# Substitutions in a minibinder against a DUF3291 domain-containing protein

The target was a DUF3291 domain-containing protein from the Streptomyces althioticus group: MPRLALYTFGVLTCPLSDPAPATREFYALGEAVYRSVAAHPGYLAHAEPAGGEQGVLFGADWGAWGEFAVPAWYAKGRTPDTIALAATLSLWIDLGSARDAVYTGLHREALTRRLDWFERSPHPSHVLWWVSEDVTPTWQEGVEKLERLHHDGPAPHRFTFSRPYTPESAPARA

The starting binder was a 65-residue helical miniprotein: SFTLKEIEIILRFYLRDFGVSSEKEVDRLVAKYKPSIEELIREKGGDNLDEIFSLFNRIIEEYEQ

Structure prediction before any mutation:
């Protein structure tokens, strides 16, 4: 059975080293949100460093999840010391489970606060795609698909909750 | 339960992700469908996710026409 990959990415409003109150609030909530999402029915996995490093993104060993990467619109002259980012990569049994996890519970509360935490951007913040049951999606794959979503729009191999596709490449509903 | 404000915020992101790129057009659509969101909350409760997304998908379908 194919599994649904979800990559999310956002650029925060201040550097990690000197966070504004809203950024501190985001990170204080984030651990609880992550645990709430991981407890949701239909959750399969999310990317974690192989050595268990919490909060480390660049330079960590991500194992099968591949080397950490970011979209071009972040990497252009920026680092976490200049502006912070948030990124996730996760696996779900189906679209409804991923939708429910993202839009209910503690994540719903986080989502309604998004304008306070993230810079306003013309770039997309999530992308979905189907992977074979025994395949682990990678950070680089998520970045590529998010960039392609921005430039070329949704397609059966890169889509959003508002324009989803089935594993058979047919239009679906979230 | 979802509040009216929460559903409106989520609709904004849903429309942006769909391809409604103009903030003015997103504002117009959210305002246009605010009474429908209020009715949904009143009749079905603010915690029926399937009904919320059914409304969102109807908004998308109408927008494309």
């Amino acid at each position: 059975m194919p599994r649904l990959a979800l990559y999310t990415f956002g650029v925060l409003t201040c550097p990690l080293s000197d966070p504004a109150p809203a950024t501190r609030e985001f990170y204080a909530l984030g651990e609880a949100v992550y645990r709430s999402v991981a407890a949701h029915p239909g959750y399969l996995a999310h990317a974690e460093p192989a050595g268990g490093e919490q909060g480390v993104l660049f330079g960590a060993d991500w194992g099968a999840w591949g080397e950490f990467a970011v979209p071009a619109w972040y990497a252009k002259g920026r680092t976490p010391d200049t502006i912070a980012l948030a990124a996730t990569l996760s696996l779900w049994i189906d679209l409804g489970s991923a939708r429910d996890a993202v839009y209910t519970g503690l994540h719903r509360e986080a989502l309604t606060r998004r304008l306070d935490w993230f810079e306003r951007s013309p770039h997309p913040s999530h992308v979905l795609w189907w992977v074979s049951e025994d395949v682990t999606p990678t950070w680089q794959e998520g970045v590529e698909k998010l960039e392609r979503l921005h430039h070329d729009g949704p397609a059966p191999h890169r889509f959003t909750f508002s324009r989803p596709y089935t594993p058979e490449s047919a239009p679906a509903r979230a | 339960s979802f509040t009216l404000k929460e559903i409106e915020i989520i609709l904004r992101f849903y429309l942006r992700d769909f391809g409604v790129s103009s903030e003015k057009e997103v504002d117009r659509l959210v305002a246009k469908y605010k009474p429908s969101i209020e009715e949904l909350i009143r009749e079905k409760g603010g915690d029926n996710l399937d009904e919320i997304f059914s409304l969102f998908n109807r908004i998308i379908e109408e927008y494309e026409q």

The site combined a helical stretch of the target, from R99 to L115, with the region around H126 and a loop carrying F161, S162 and R163. Binder helix 1 lay across all three, while helix 3 approached R99, D100, Y103 and R163. Residues numbered 99 or higher belong to the target, and lower numbers to the binder.

All structures and binding effects here were computed, and none was measured. Each mutant was compared with the parent, the best design at that point.

## 1. I10->S and R16->W

Both substitutions fell in helix 1, where I10 rested against target Y103 and R16 hydrogen-bonded to the backbone of S121. The mutant came out ahead in the prediction and became the parent.

The binder shifted. S10 formed hydrogen bonds with R108 and the Y103 backbone, and W16 lay against R114. An indole may suit this arginine-rich surface better than another positive charge, but the two effects could not be separated.

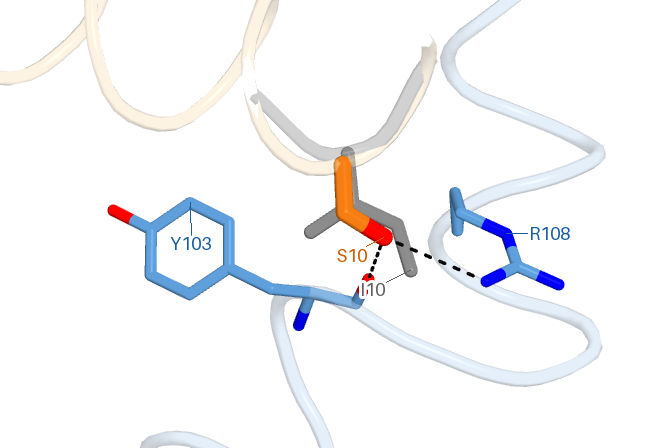
I10->S near target Y103 and R108, with the old side chain gray, the new one orange and target residues blue. Only one of the repeated predictions is pictured each time, with dashes for its possible hydrogen bonds; a bond that most other predictions lack is treated as absent in the text.

## 2. E6->A, Y14->M and S21->D

Binder E6 had a salt bridge to R108, though it also sat near the like-charged E109. Y14 contacted Y103, F161 and S162 and hydrogen-bonded to the F161 backbone, while the backbone of loop residue S21 bonded to R120. Predicted affinity decreased.

In an altered pose, A6 still touched R108, M14 retained only S162, and D21 grazed P122. Losing the salt bridge or the tyrosine's ring and hydroxyl could explain the decline.

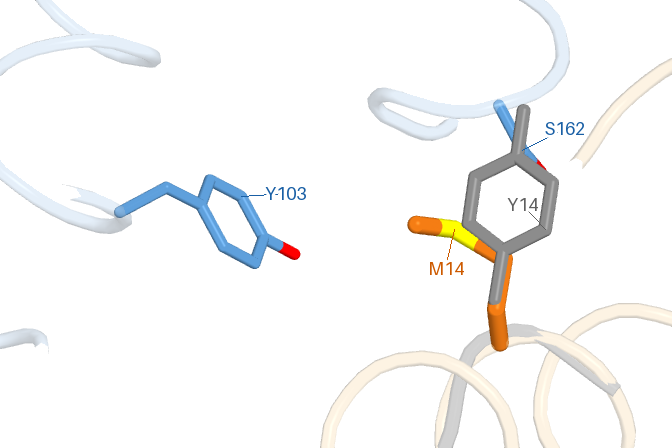
Y14->M beside target Y103 and S162.

## 3. I9->N, F13->V and E64->W

In helix 1, I9 touched target R108 and T112, and F13 nestled among Y103, L111, T112 and R114. E64, in helix 3, paired with R163. The prediction was essentially unchanged, and the parent was kept.

N9 only brushed R108, V13 kept all of the phenylalanine's partners except R114, and W64 found no lasting partner. New contacts from binder F18 to H126 and T160 may have offset the losses.

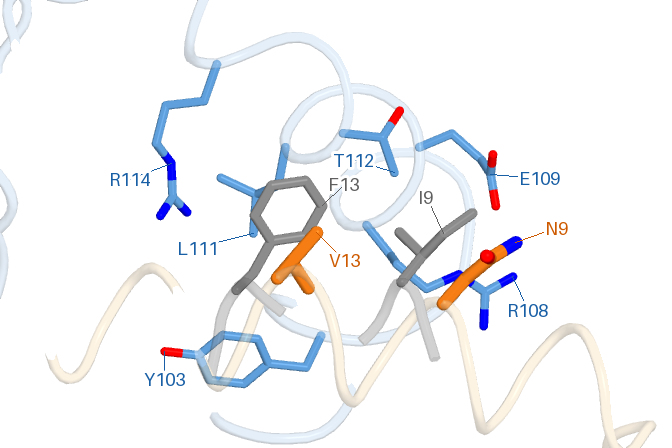
F13->V and I9->N among target Y103, R108, L111, T112 and R114.

## 4. D50->W

This single substitution replaced a helix 3 aspartate that formed a salt bridge with target R99. The mutant fell far behind in the prediction.

W50 made no persistent contact with the target. The charge pair probably helped secure helix 3, although the bulk of tryptophan may have added its own penalty.

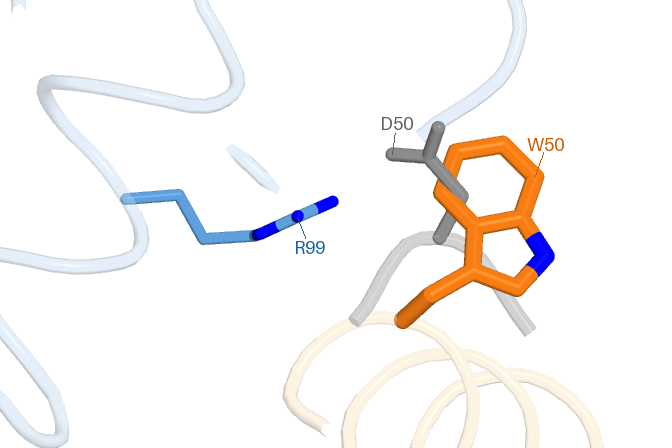
D50->W beside target R99.

## 5. D17->N

Binder D17, in helix 1, hydrogen-bonded to Y103 and S125 and lay against Y103 and H126. With asparagine there, predicted affinity decreased sharply.

The mutant could not be placed reliably on the target. Asparagine is nearly the same size as aspartate but loses the charge and exchanges an acceptor oxygen for a donor group, so the site appeared to need the carboxylate itself.

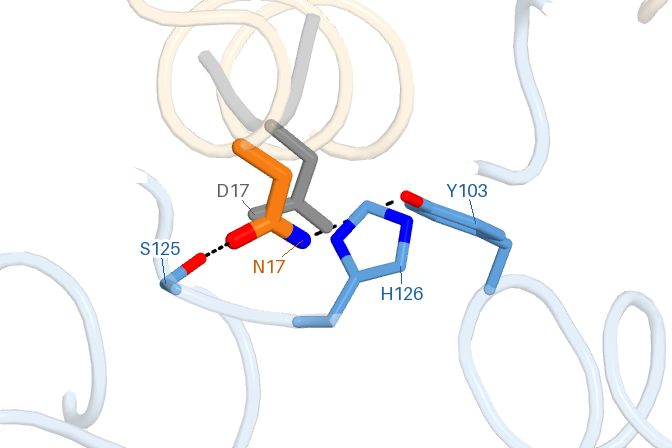
D17->N with target Y103, S125 and H126.

## 6. F13->V and Y14->E

These substitutions removed adjacent rings from helix 1. F13 had contacted target Y103, L111, T112 and R114, while Y14 linked Y103 to F161 and S162. The pair came out behind in the prediction.

The binder moved, leaving V13 only glancing contacts. E14 hydrogen-bonded to Y103 and S162 but lost F161. Since valine at 13 had been tolerated in mutant 3, the missing tyrosine was the likelier cause, though the accompanying changes differed.

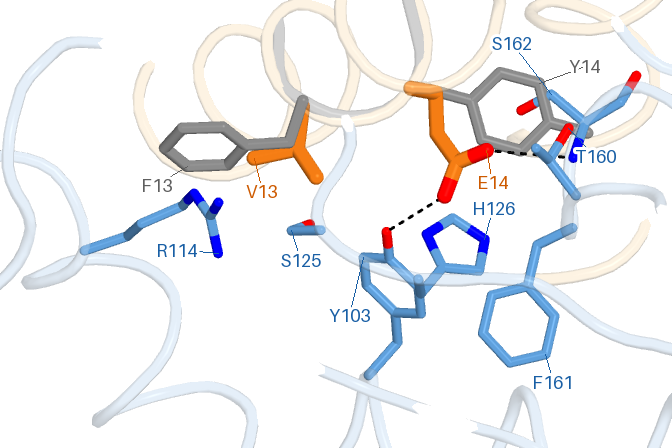
Y14->E and F13->V near target Y103, R114, F161 and S162.

## 7. E6->N

Here a neutral amide replaced the helix 1 glutamate that paired with target R108 and sat close to E109. Predicted affinity went down.

N6 scarcely reached R108, and binder F2 and I9 lost their contacts with it too. The attraction to R108 apparently outweighed any repulsion from E109 in this parent.

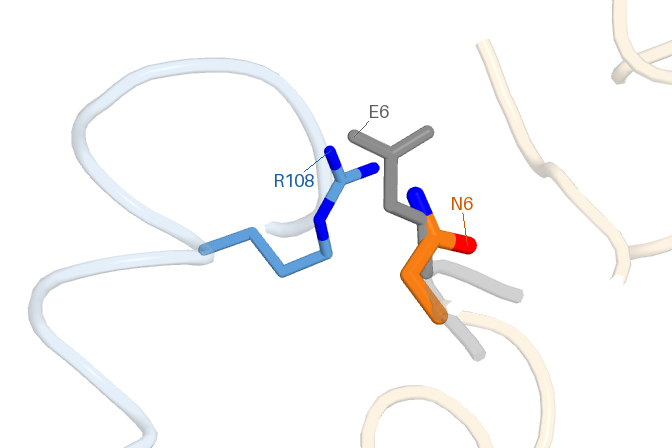
E6->N beside target R108.

## 8. S10->W, F53->H and I60->M

Binder S10 hydrogen-bonded to R108 and the Y103 backbone. In helix 3, F53 leaned on R99 and Y103, and I60 lightly touched S162. The prediction put this mutant far behind the parent.

No dependable binding arrangement emerged. Tryptophan may have been too large at position 10, or histidine too polar at 53, but no substitution was tested alone.

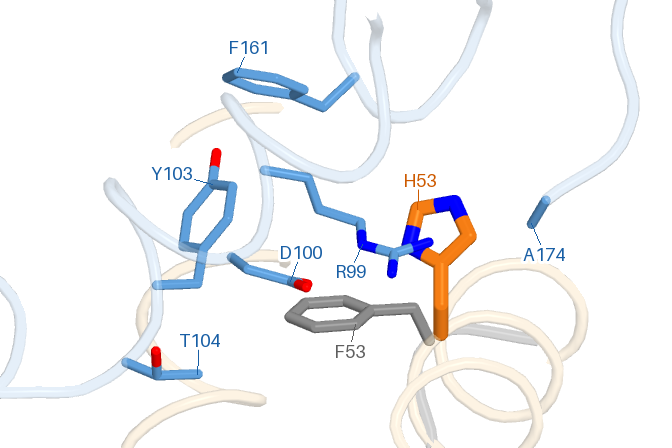
F53->H near target R99, D100, Y103 and T104.

## 9. F2->K

F2, in the binder's N-terminal loop, lay against target T104 and R108. With lysine in its place, predicted affinity increased, and this mutant became the parent.

K2 had no consistent target partner, so the contacts did not explain the gain. They suggested only that the phenylalanine was dispensable.

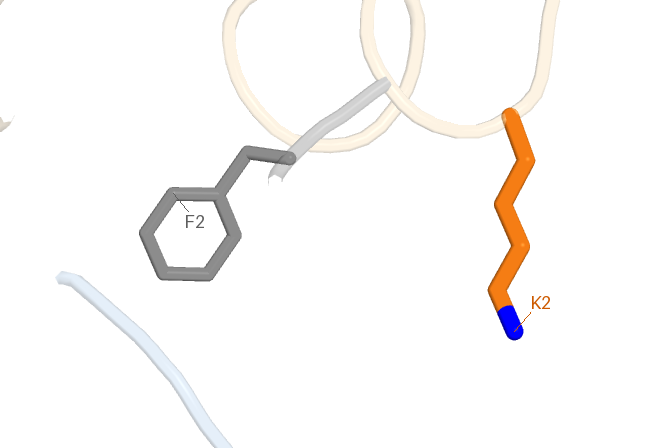
F2->K, with no target residue close enough to be drawn.

## 10. F13->Q, W16->R and F18->N

Three aromatic residues of helix 1 became polar. F13 had touched target Y103, L111, T112 and R114, W16 had covered R114 and L115, and F18 had only skimmed S162 and R163. A large decrease in predicted affinity followed.

The binder's position became uncertain. Removing the hydrophobic cover from L111 and L115 was a plausible cause, since F18 had little contact to lose.

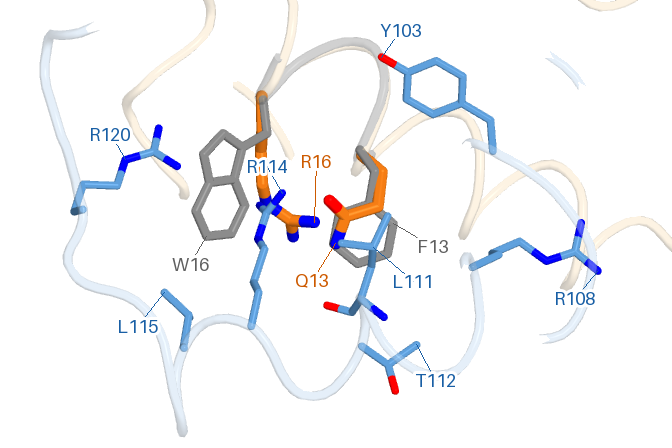
F13->Q and W16->R facing target Y103, L111, R114 and L115.

## 11. S10->K, E23->D and F53->I

S10 bonded to target R108 and the Y103 backbone, E23 in helix 2 formed salt bridges with R114 and R120, and F53 contacted R99, Y103 and T104. This combination finished far behind in the prediction.

The model gave no trustworthy complex. Lysine could have repelled R108, the shorter aspartate could have missed its arginines, and isoleucine lacked the flat ring of F53. Their shares remained unknown.

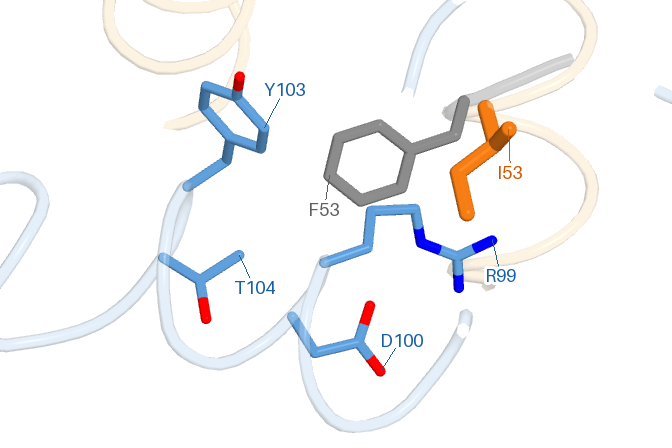
F53->I near target R99, Y103 and T104.

## 12. S21->F

S21, in the loop after helix 1, used its backbone to hydrogen-bond with target R120. The phenylalanine mutant came out behind in the prediction.

F21 kept that bond and added contacts with S121 and P122, so the interface did not account for the loss. Serine may simply have suited the loop's shape better.

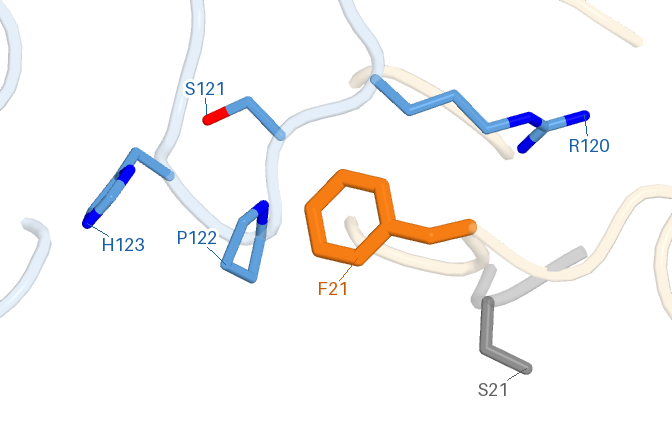
S21->F beside target R120, S121 and P122.

## 13. E6->V, R12->E and F53->Y

Binder E6 held R108 through a salt bridge and a backbone hydrogen bond, R12 had no regular target partner, and F53 sat against R99, Y103 and T104. Predicted affinity dropped steeply.

No placement was convincing. Valine removed the charge pair, which had appeared useful in mutant 7, but the charge reversal at 12 or the added hydroxyl at 53 could also have contributed.

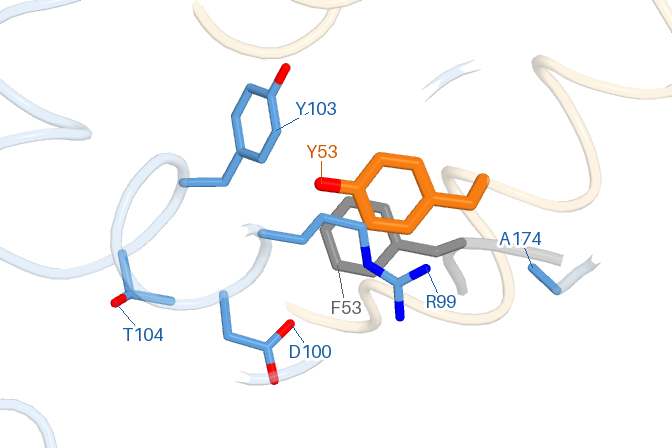
F53->Y near target R99, D100, Y103 and T104.

## 14. E6->R and S10->Q

Both original residues engaged target R108 from helix 1, E6 through a salt bridge and S10 through a hydrogen bond. S10 also bonded to the Y103 backbone. The mutant trailed far behind in the prediction.

Its binding mode was unresolved. Arginine would have turned attraction to R108 into repulsion, and glutamine may have been too long for the space beside Y103.

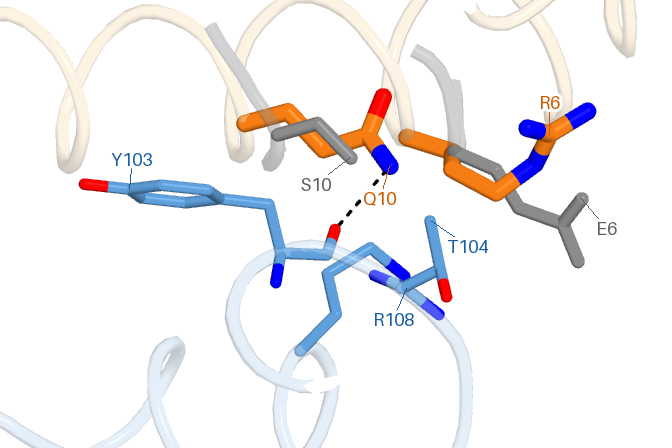
S10->Q and E6->R near target Y103, T104 and R108.

## 15. D17->E, F18->R and V20->M

D17 hydrogen-bonded to target Y103 and S125 and touched H126. F18 brushed S162 and R163, while loop residue V20 had no stable target contact. Predicted affinity decreased greatly.

Again the complex could not be modelled with confidence. Glutamate kept the charge but added length, which may have disturbed the hydrogen bonds. Arginine at 18 could equally have been repelled by R163.

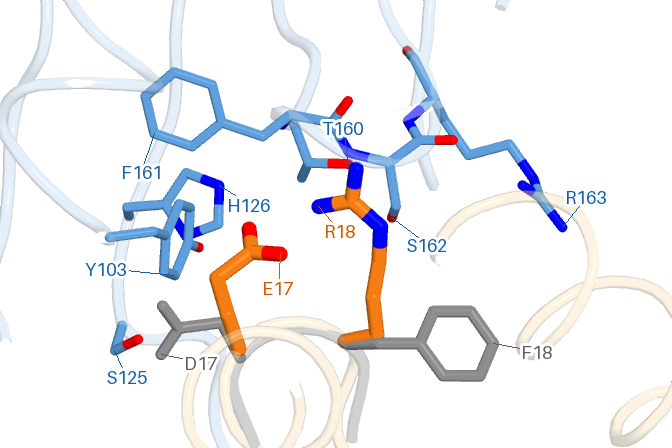
D17->E and F18->R near target Y103, S125, H126, S162 and R163.

## 16. L49->N

L49, in helix 3, rested against target D100. The asparagine mutant came out level with the parent in the prediction and was not carried forward.

N49 preserved the contact and added a hydrogen bond to D100. That bond may have roughly repaid the loss of hydrophobic surface.

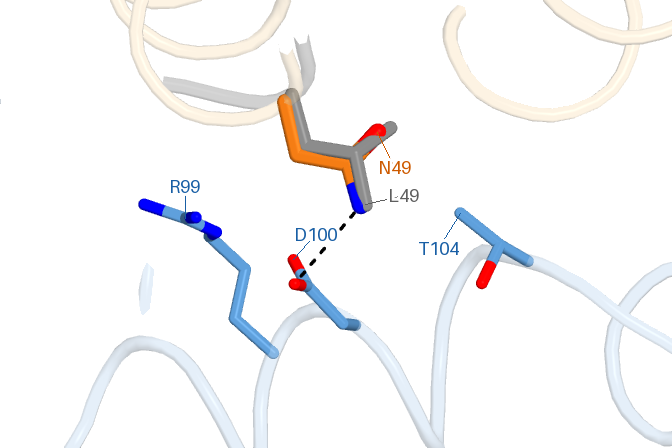
L49->N with target R99, D100 and T104.

## 17. F13->Q and W16->R

This mutant repeated two substitutions from mutant 10 while leaving F18 intact. F13 had contacted target Y103, L111, T112 and R114, and W16 had contacted R114 and L115. The pair landed far behind in the prediction.

It too lacked a reliable pose, so F18->N was not needed for the earlier loss. The starting binder had docked with R16 alongside F13, suggesting that the L111 and L115 patch needed at least one hydrophobic partner.

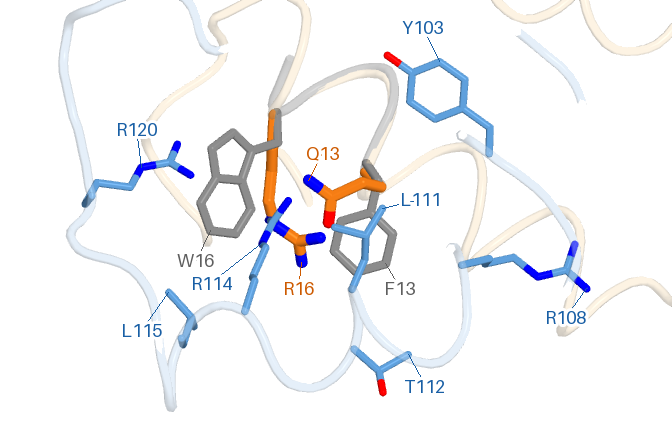
F13->Q and W16->R near target L111, T112, R114 and L115.

## 18. S10->I, F18->N and L49->N

The substitution at 10 restored the starting isoleucine, replacing a serine bonded to target R108 and the Y103 backbone. F18 had only grazed S162 and R163, and L49 had touched D100. Predicted affinity increased, and all three substitutions passed into the new parent.

I10 settled against Y103, N18 hydrogen-bonded to both the backbone and side chain of S162, and N49 bonded to D100. Binder N57 also reached S162. Because L49->N alone had made little difference, the gain probably involved position 10, position 18 or both. A small amide plausibly suited the polar loop better than a loosely placed ring.

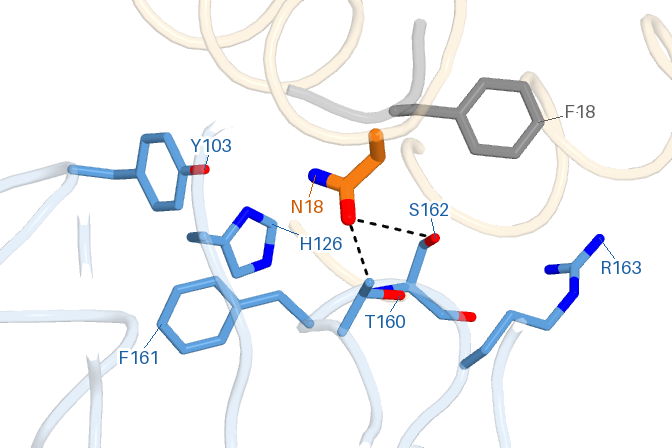
F18->N near target T160, F161, S162 and R163.

## 19. W16->R, N57->R and E64->R

Arginine replaced W16, which lay against target L115 and R120, N57, which touched S162, and E64, which paired with R163. The mutant came out far behind in the prediction.

No credible docking remained. Added positive charge facing an arginine-rich surface was a likely cause, together with the lost ring and salt bridge.

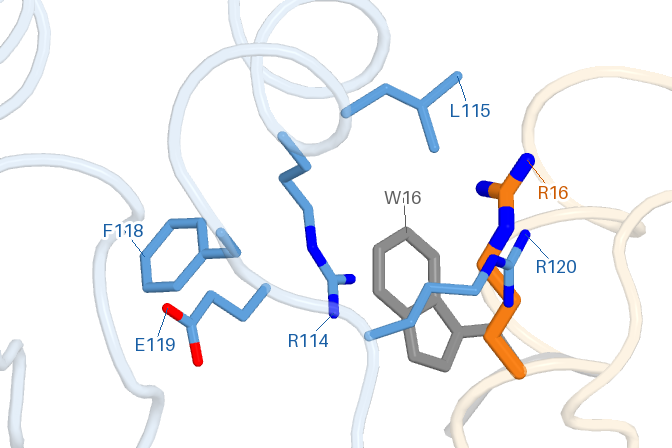
W16->R near target R114, L115 and R120.

## What the predictions favored

The best design was mutant 18, which came out far ahead of the start in the prediction: SKTLKEIEIILRFYLWDNGVSSEKEVDRLVAKYKPSIEELIREKGGDNNDEIFSLFNRIIEEYEQ

It carried F2->K, R16->W, F18->N and L49->N, with position 10 back at isoleucine, and its interface was modelled with confidence.

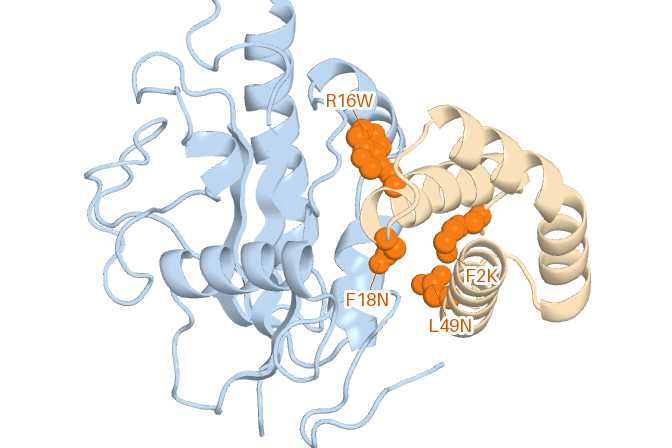
The final complex, with the target pale blue, the binder pale orange and side chains that differ from the start as orange spheres.

The clearest preferences were for two binder aspartates, each sensitive to a single substitution. D50 paired with target R99, while D17 bonded to Y103 and S125 and, in the final model, formed a salt bridge with R114. Glutamate was also preferred to asparagine at 6, although its bridge to R108 was absent from the final interface.

Around these charges, the predictions favored hydrophobic cover for target L111 and L115 from F13 and W16, a tyrosine at 14 reaching the F161 backbone, and F53 against Y103. That evidence came from combined substitutions and was less decisive. Position 10 accepted serine or isoleucine, and asparagine at 18 fitted the S162 loop. Position 49 took leucine or asparagine, and position 2 did not need its ring.

The predictions argued against replacing either aspartate, making both 13 and 16 polar, or putting phenylalanine at loop position 21. Mutants with long or very bulky side chains at 10 also fared poorly, as did those adding positive charge opposite target R108, R114, R120 or R163, though always alongside other substitutions.